A phenylalanine on a helix of the target, the relaxosome protein TraM, lay near the middle of the site studied here, facing a helical minibinder of 78 residues. Nothing was assayed: all structures and effects on binding were predicted by a model.

Target sequence: MNDDNSSKRNRVYLTVPFSLLEKVDAHVEKMLEDGESRDTANRSSFVMEMFKLGLRVHENKINKDASEKTLDQKLELIAKNALMNGFIIDAIFGIIKETVDTSKVVRNEMLLDPDWPKEMKERVAGKLLEYFK

Starting binder sequence: SREKIRAIALILMRNIMKLYFIYGFLQKEKDGISKEEEDSLIKNMEEAFKRNFFPLLDEEGFKQYKKMFKETYKRYLG

This is the structural model for those sequences.
């Protein structure tokens, strides 16, 4: 009578549709035909394995959804700030277009140099080390 | 998500493209810029994009890139 006296209530009673029980029993029968022992190929064990698997899948889905929401929120914040930089660039260009005194502009060939992207790669890598320590 | 990563890549490339074309505008206003110099500017920009951004794009992303390039060039340098 240990089950009757349990205050921990580690038993769950379910009304299972016959269609689901038939599927369970079919799987158990197949496992027995494939040579599994009755220690693992029985109704109770199979249902418990499906319950464990279902719970794990459910927990993984919740964790994945939360992680994806957090990443999406971070990506959105980055995107918003990148758009802000673009709008600021537009504002600066508007000012430059109307006010630049071209007689004072110094000739600069830095972005015309085919080696510039390679040189800048090294500067970027150095800066990333400072920020992503 | 992939769509958000694609969007961020395009937004960042557009910002960089604006900066390259503003640089070209300033050189053009000062001394003019030859076709060879303009081609070199665009080539340098796109070589960086090939390394840093194009791997983040799918076919739709490249379609949007081409449209974005045309519109941005016209507005800032063209």

That residue, target Phe93, touched binder Ile22, Phe25 and Tyr76. The binder's first helix ran along the target from Asp72 to the loop around Arg107, while its second lay beside target Leu111 and Leu112. Each variant was compared with the reference, meaning the best design so far.

## Variant 1: position 27

The predicted outcome of changing binder Gln27 to Ile was improved engagement of the target. Glutamine had only grazed the target loop, whereas isoleucine rested against Arg107, probably suiting the hydrocarbon stretch of that side chain. Binder Asp31 also gained a salt bridge to this arginine. The variant became the reference.

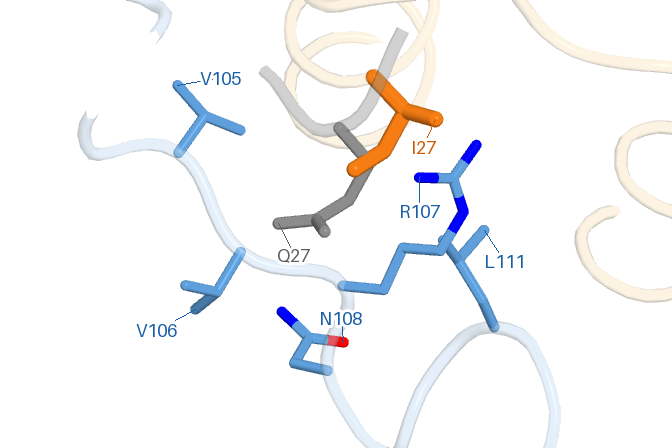
Gln27 to Ile near target Val106, Arg107 and Asn108, with the old side chain gray, the new one orange and target residues blue. Here and below, any dashes link polar atoms that lie close in one sampled model; the text goes by what most predictions agree on, which may be fewer bonds.

## Variant 2: positions 22 and 27

Judged against the reference, Ile22 to Thr with Ile27 to Ala conferred much weaker predicted binding. Threonine still touched target Phe93, but alanine scarcely reached target Arg107. Both substitutions removed hydrophobic surface, so either could have been responsible.

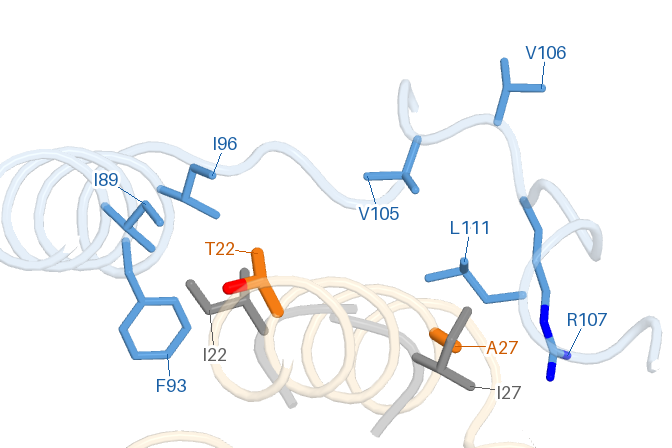
Ile22 to Thr and Ile27 to Ala, with target Phe93 and Arg107.

## Variant 3: position 41

In the computational screen, Leu41 to Phe was predicted to leave binding about the same. Contact shifted from target Leu111 to Leu112, apparently an even exchange of hydrophobic partners. Leucine was kept.

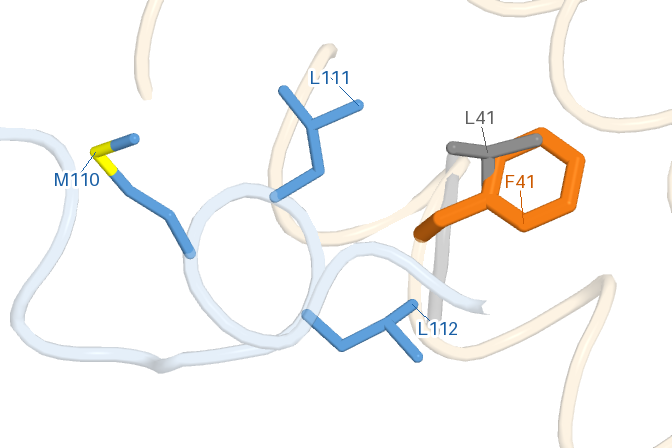
Leu41 to Phe beside target Met110, Leu111 and Leu112.

## Variant 4: positions 20 and 31

The outcome of Tyr20 to Phe with Asp31 to Ala was a loss of predicted affinity. The ring moved from target Met110 to Leu111 and Trp116, while alanine gave up the salt bridge to target Arg107. Losing that charge pair was a plausible cause, although neither substitution was tested alone.

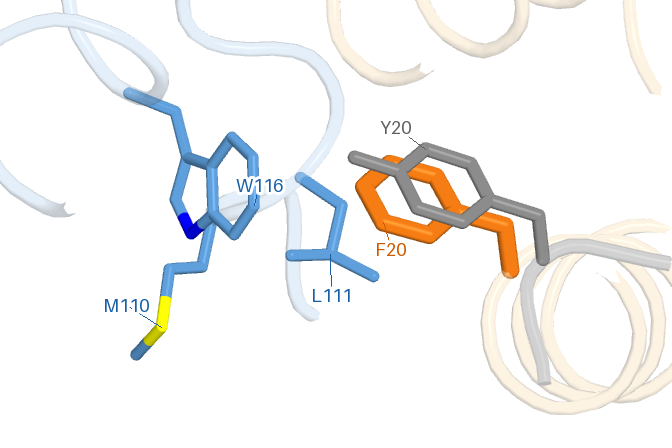
Tyr20 to Phe among target Met110, Leu111 and Trp116.

## Variant 5: position 11

Relative to the reference, Ile11 to Asn diminished modelled binding. Isoleucine had covered target Ala82 and Leu83, and asparagine retained only Leu83. A polar amide probably suited this nonpolar patch poorly.

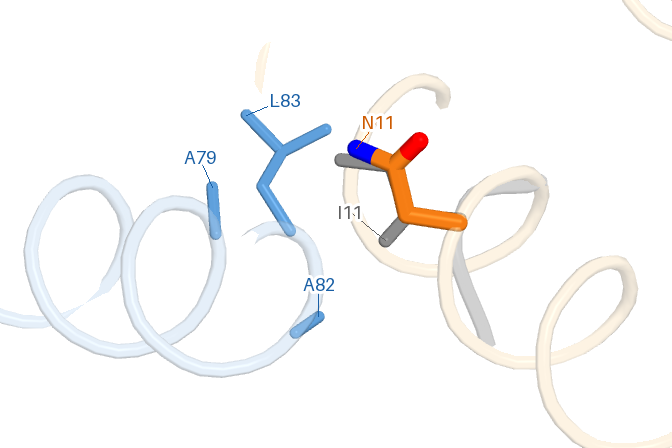
Ile11 to Asn opposite target Ala79, Ala82 and Leu83.

## Variant 6: position 25

Phe25 to Trp was predicted to strengthen binding. Both rings lay against target Phe93 and Lys97, so the larger indole may have covered the same partners more fully. Trp25 joined Ile27 in the new reference.

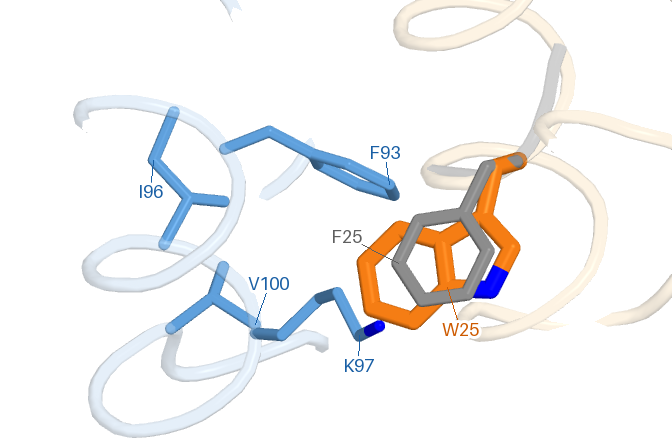
Phe25 to Trp beside target Phe93, Ile96 and Lys97.

## Variant 7: positions 8 and 37

The computed outcome of Ile8 to Val with Glu37 to Asp was essentially no change in engagement. Valine kept target Leu75 and Ala79 but lost Ile78. Aspartate preserved the salt bridge to target Arg107 and added contact with Leu112. Neither shorter side chain was adopted from this variant.

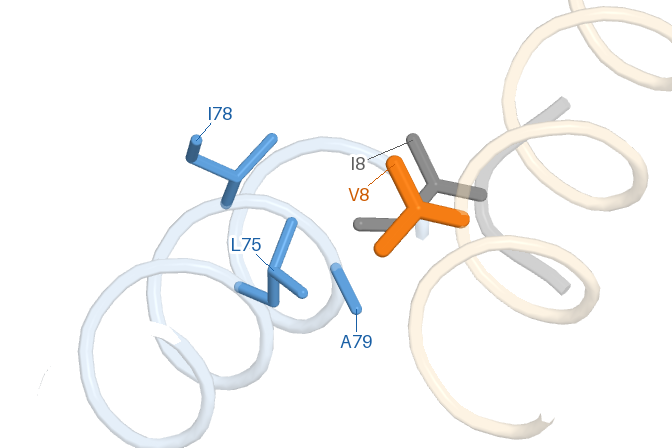
Ile8 to Val facing target Leu75, Ile78 and Ala79.

## Variant 8: positions 27 and 29

Judged against the reference, Ile27 to Gln with Glu29 to Lys reduced predicted binding. Lysine reached target Thr102, but glutamine only brushed target Arg107, which also lost its bonds to binder Asp31 and Gly32. The result agreed with the earlier preference for Ile27, though the lysine may have contributed.

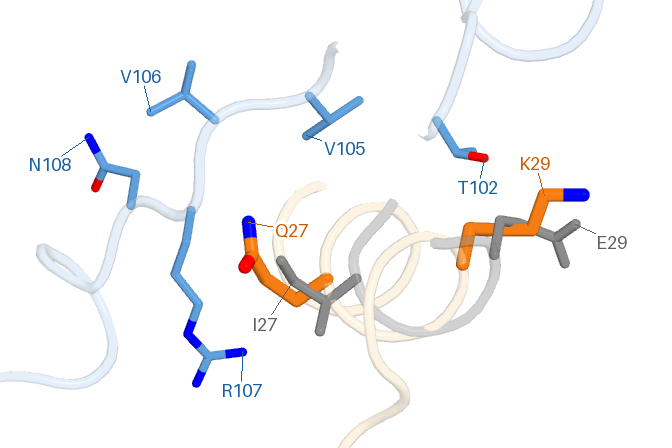
Ile27 to Gln and Glu29 to Lys near target Thr102, Arg107 and Asn108.

## Variant 9: position 37

In the screen, Glu37 to Tyr was predicted to make little difference to binding. The salt bridge to target Arg107 gave way to contact with target Leu112, which may have compensated. The reference kept glutamate.

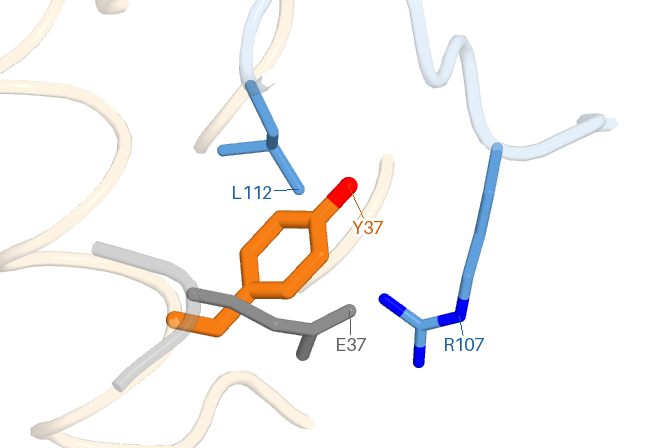
Glu37 to Tyr with target Arg107 and Leu112.

## Variant 10: position 18

For Lys18 to Arg, the modelled outcome was roughly unchanged engagement. Arginine stayed against target Gly86 and Ile89 but lacked lysine's hydrogen bond to the Gly86 backbone and salt bridge to target Asp90. Binder Arg75 paired with that aspartate instead, perhaps offsetting the loss. Lysine was retained.

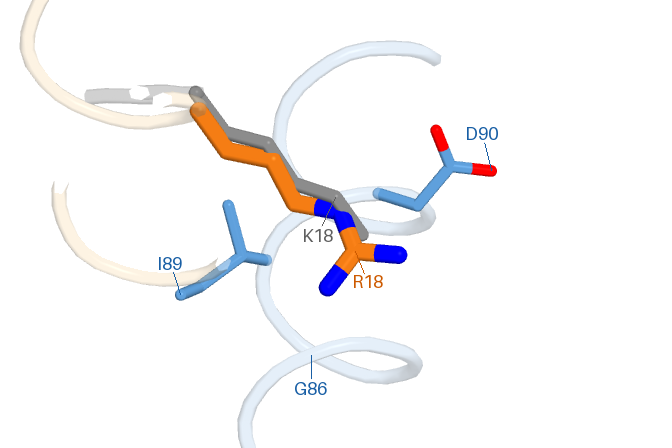
Lys18 to Arg beside target Gly86, Ile89 and Asp90.

## Variant 11: positions 22 and 31

Compared with the reference, Ile22 to Leu with Asp31 to Thr greatly diminished predicted binding. The original residues had engaged target Phe93 and Arg107, respectively. The model could not place this binder reliably, so no new contacts could explain the result or assign it to either substitution.

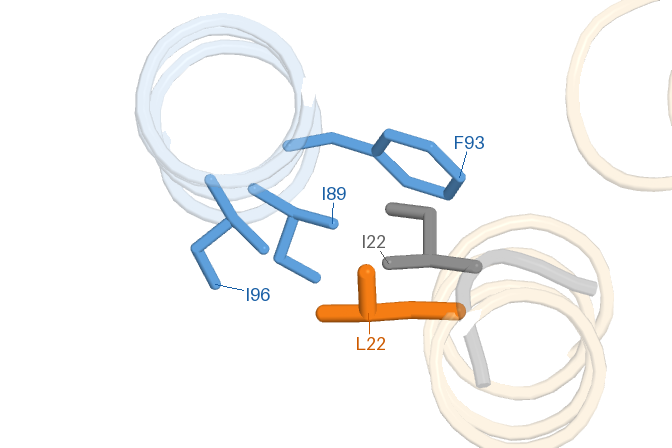
Ile22 to Leu with target Ile89, Phe93 and Ile96.

## Variant 12: position 37

Glu37 to Pro was predicted to weaken binding. Like tyrosine, proline exchanged the salt bridge to target Arg107 for contact with target Leu112. Since tyrosine was tolerated, the likelier problem was proline's effect on the binder's second helix: it constrains the backbone and lacks an amide hydrogen.

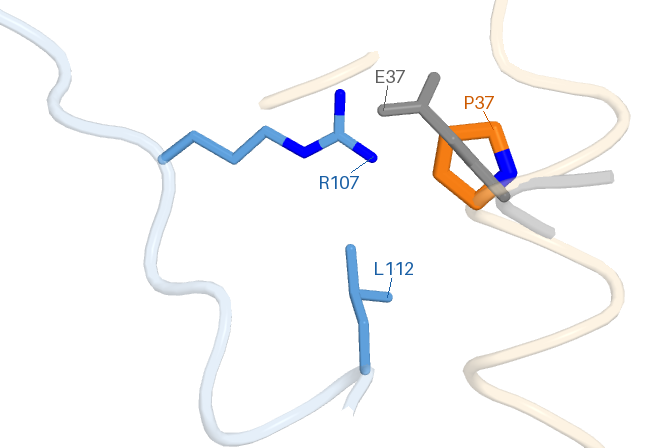
Glu37 to Pro near target Arg107 and Leu112.

## Variant 13: positions 11 and 15

The outcome of Ile11 to Gln with Asn15 to Ile was a large loss of computed affinity. Glutamine lost contact with target Ala82, as asparagine had at position 11. Binder Ile15 touched target Ala82, Asn85 and Ile89 but could not reproduce Asn15's hydrogen bond to the Ala82 backbone. Both reversals of polarity may have been costly.

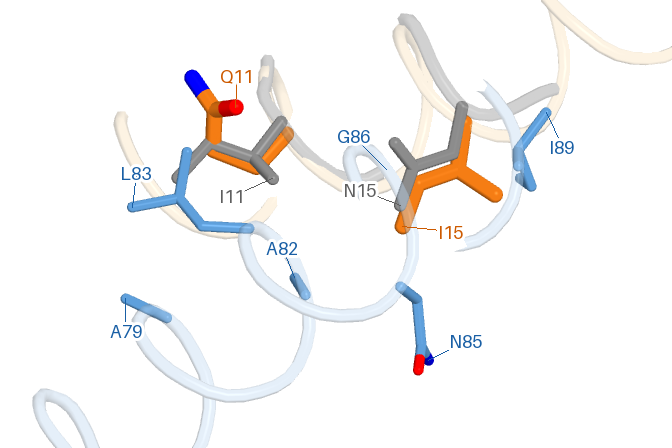
Asn15 to Ile and Ile11 to Gln along target Ala82, Leu83, Asn85 and Ile89.

## Variant 14: positions 8 and 20

Judged against the reference, Ile8 to Val with Tyr20 to Phe conferred much stronger predicted binding. Valine again kept target Leu75 and Ala79 and lost Ile78. Tyrosine had only skimmed target Leu111 and Trp116 in this reference, whereas phenylalanine settled against Met110 and Trp116. Binder Tyr23 and Leu41 also gained contact with that methionine.

Removing the hydroxyl may have allowed a tighter hydrophobic cluster. However, each substitution had appeared in another pairing without benefit, so neither could take sole credit. Both were carried into the reference.

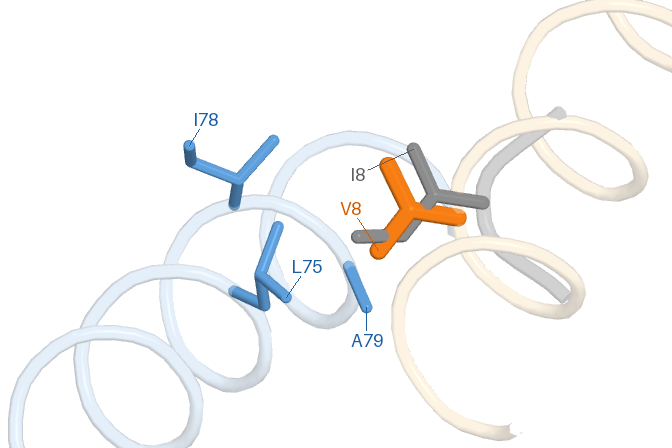
Ile8 to Val beside target Leu75, Ile78 and Ala79.

## Variant 15: position 23

In the screen, Tyr23 to Gly was predicted to weaken binding. Tyrosine had hydrogen-bonded to the target backbone at Val106 and Asn108 and to the Asn108 side chain, while lying against Asn108 and Met110. Glycine lost all of this, probably leaving the target loop less supported.

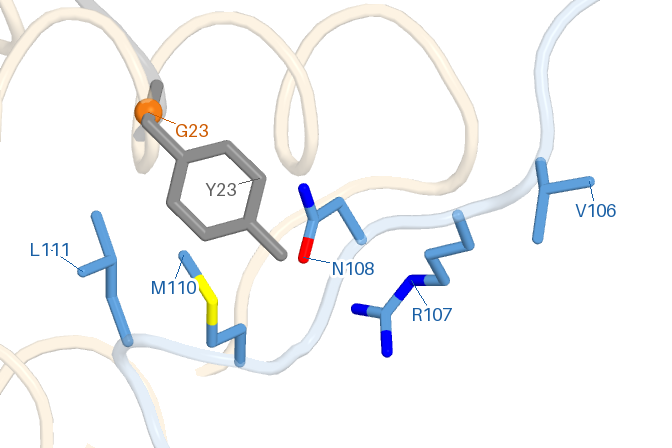
Tyr23 to Gly near target Val106, Asn108 and Met110.

## Variant 16: position 23

The predicted outcome of Tyr23 to Phe was a loss of engagement. The ring still contacted the target from Asn108 through Leu111, but the hydrogen bonds disappeared. This suggested that aromatic bulk was insufficient here without the hydroxyl.

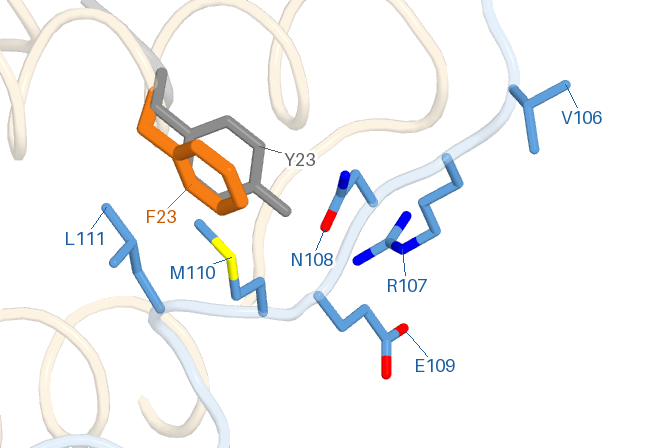
Tyr23 to Phe with target Asn108, Glu109, Met110 and Leu111.

## Variant 17: positions 23 and 37

Against the reference, Tyr23 to Gly with Glu37 to Asp sharply reduced modelled binding. Glycine again lost the hydrogen bonds to the target loop, while aspartate kept the salt bridge to target Arg107 and shifted from Leu111 to Leu112. The loss exceeded that of glycine alone, suggesting that aspartate, tolerated earlier, carried a cost in this setting. The contacts did not show why.

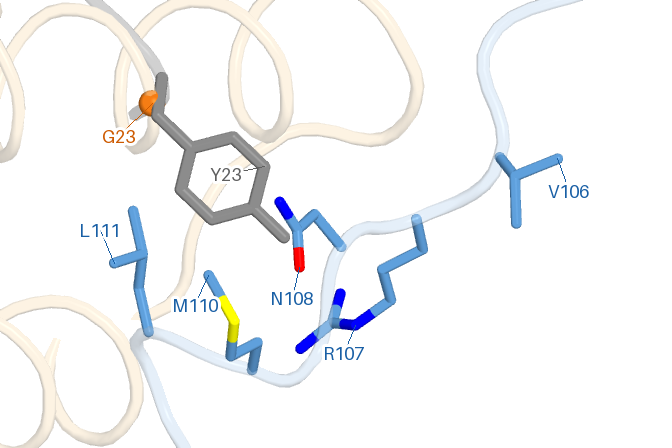
Tyr23 to Gly beside target Val106, Arg107, Asn108 and Leu111.

## The best design and the target's preferences

Variant 14 was the best overall, with far better predicted binding than the start. It carried Ile8 to Val, Tyr20 to Phe, Phe25 to Trp and Gln27 to Ile, and its interface was modelled with confidence.

Final binder sequence: SREKIRAVALILMRNIMKLFFIYGWLIKEKDGISKEEEDSLIKNMEEAFKRNFFPLLDEEGFKQYKKMFKETYKRYLG

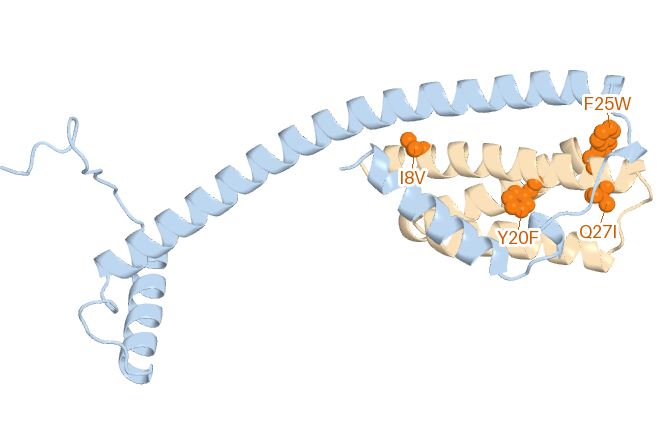
The final complex, with the target pale blue, the binder pale orange and side chains that differ from the start as orange spheres.

Along the target's helical surface, the predictions favored hydrophobic binder residues: Ile11 against target Ala82 and Leu83, and the large ring of Trp25 against target Phe93 and Lys97. At the target loop, they favored binder Ile27 against Arg107 and the hydrogen-bonding hydroxyl of binder Tyr23. Paired substitutions gave less direct support to the binder's branched Ile22, polar Asn15, acidic Asp31 and nonpolar Phe20, which met target Phe93, Ala82, Arg107 and the Met110 and Trp116 patch, respectively.

Binder positions 8, 18, 37 and 41 allowed some latitude. The predictions argued against a polar residue at position 11, proline at 37, removing the hydroxyl or ring at 23, and replacing the isoleucine at 27 with a small or polar side chain.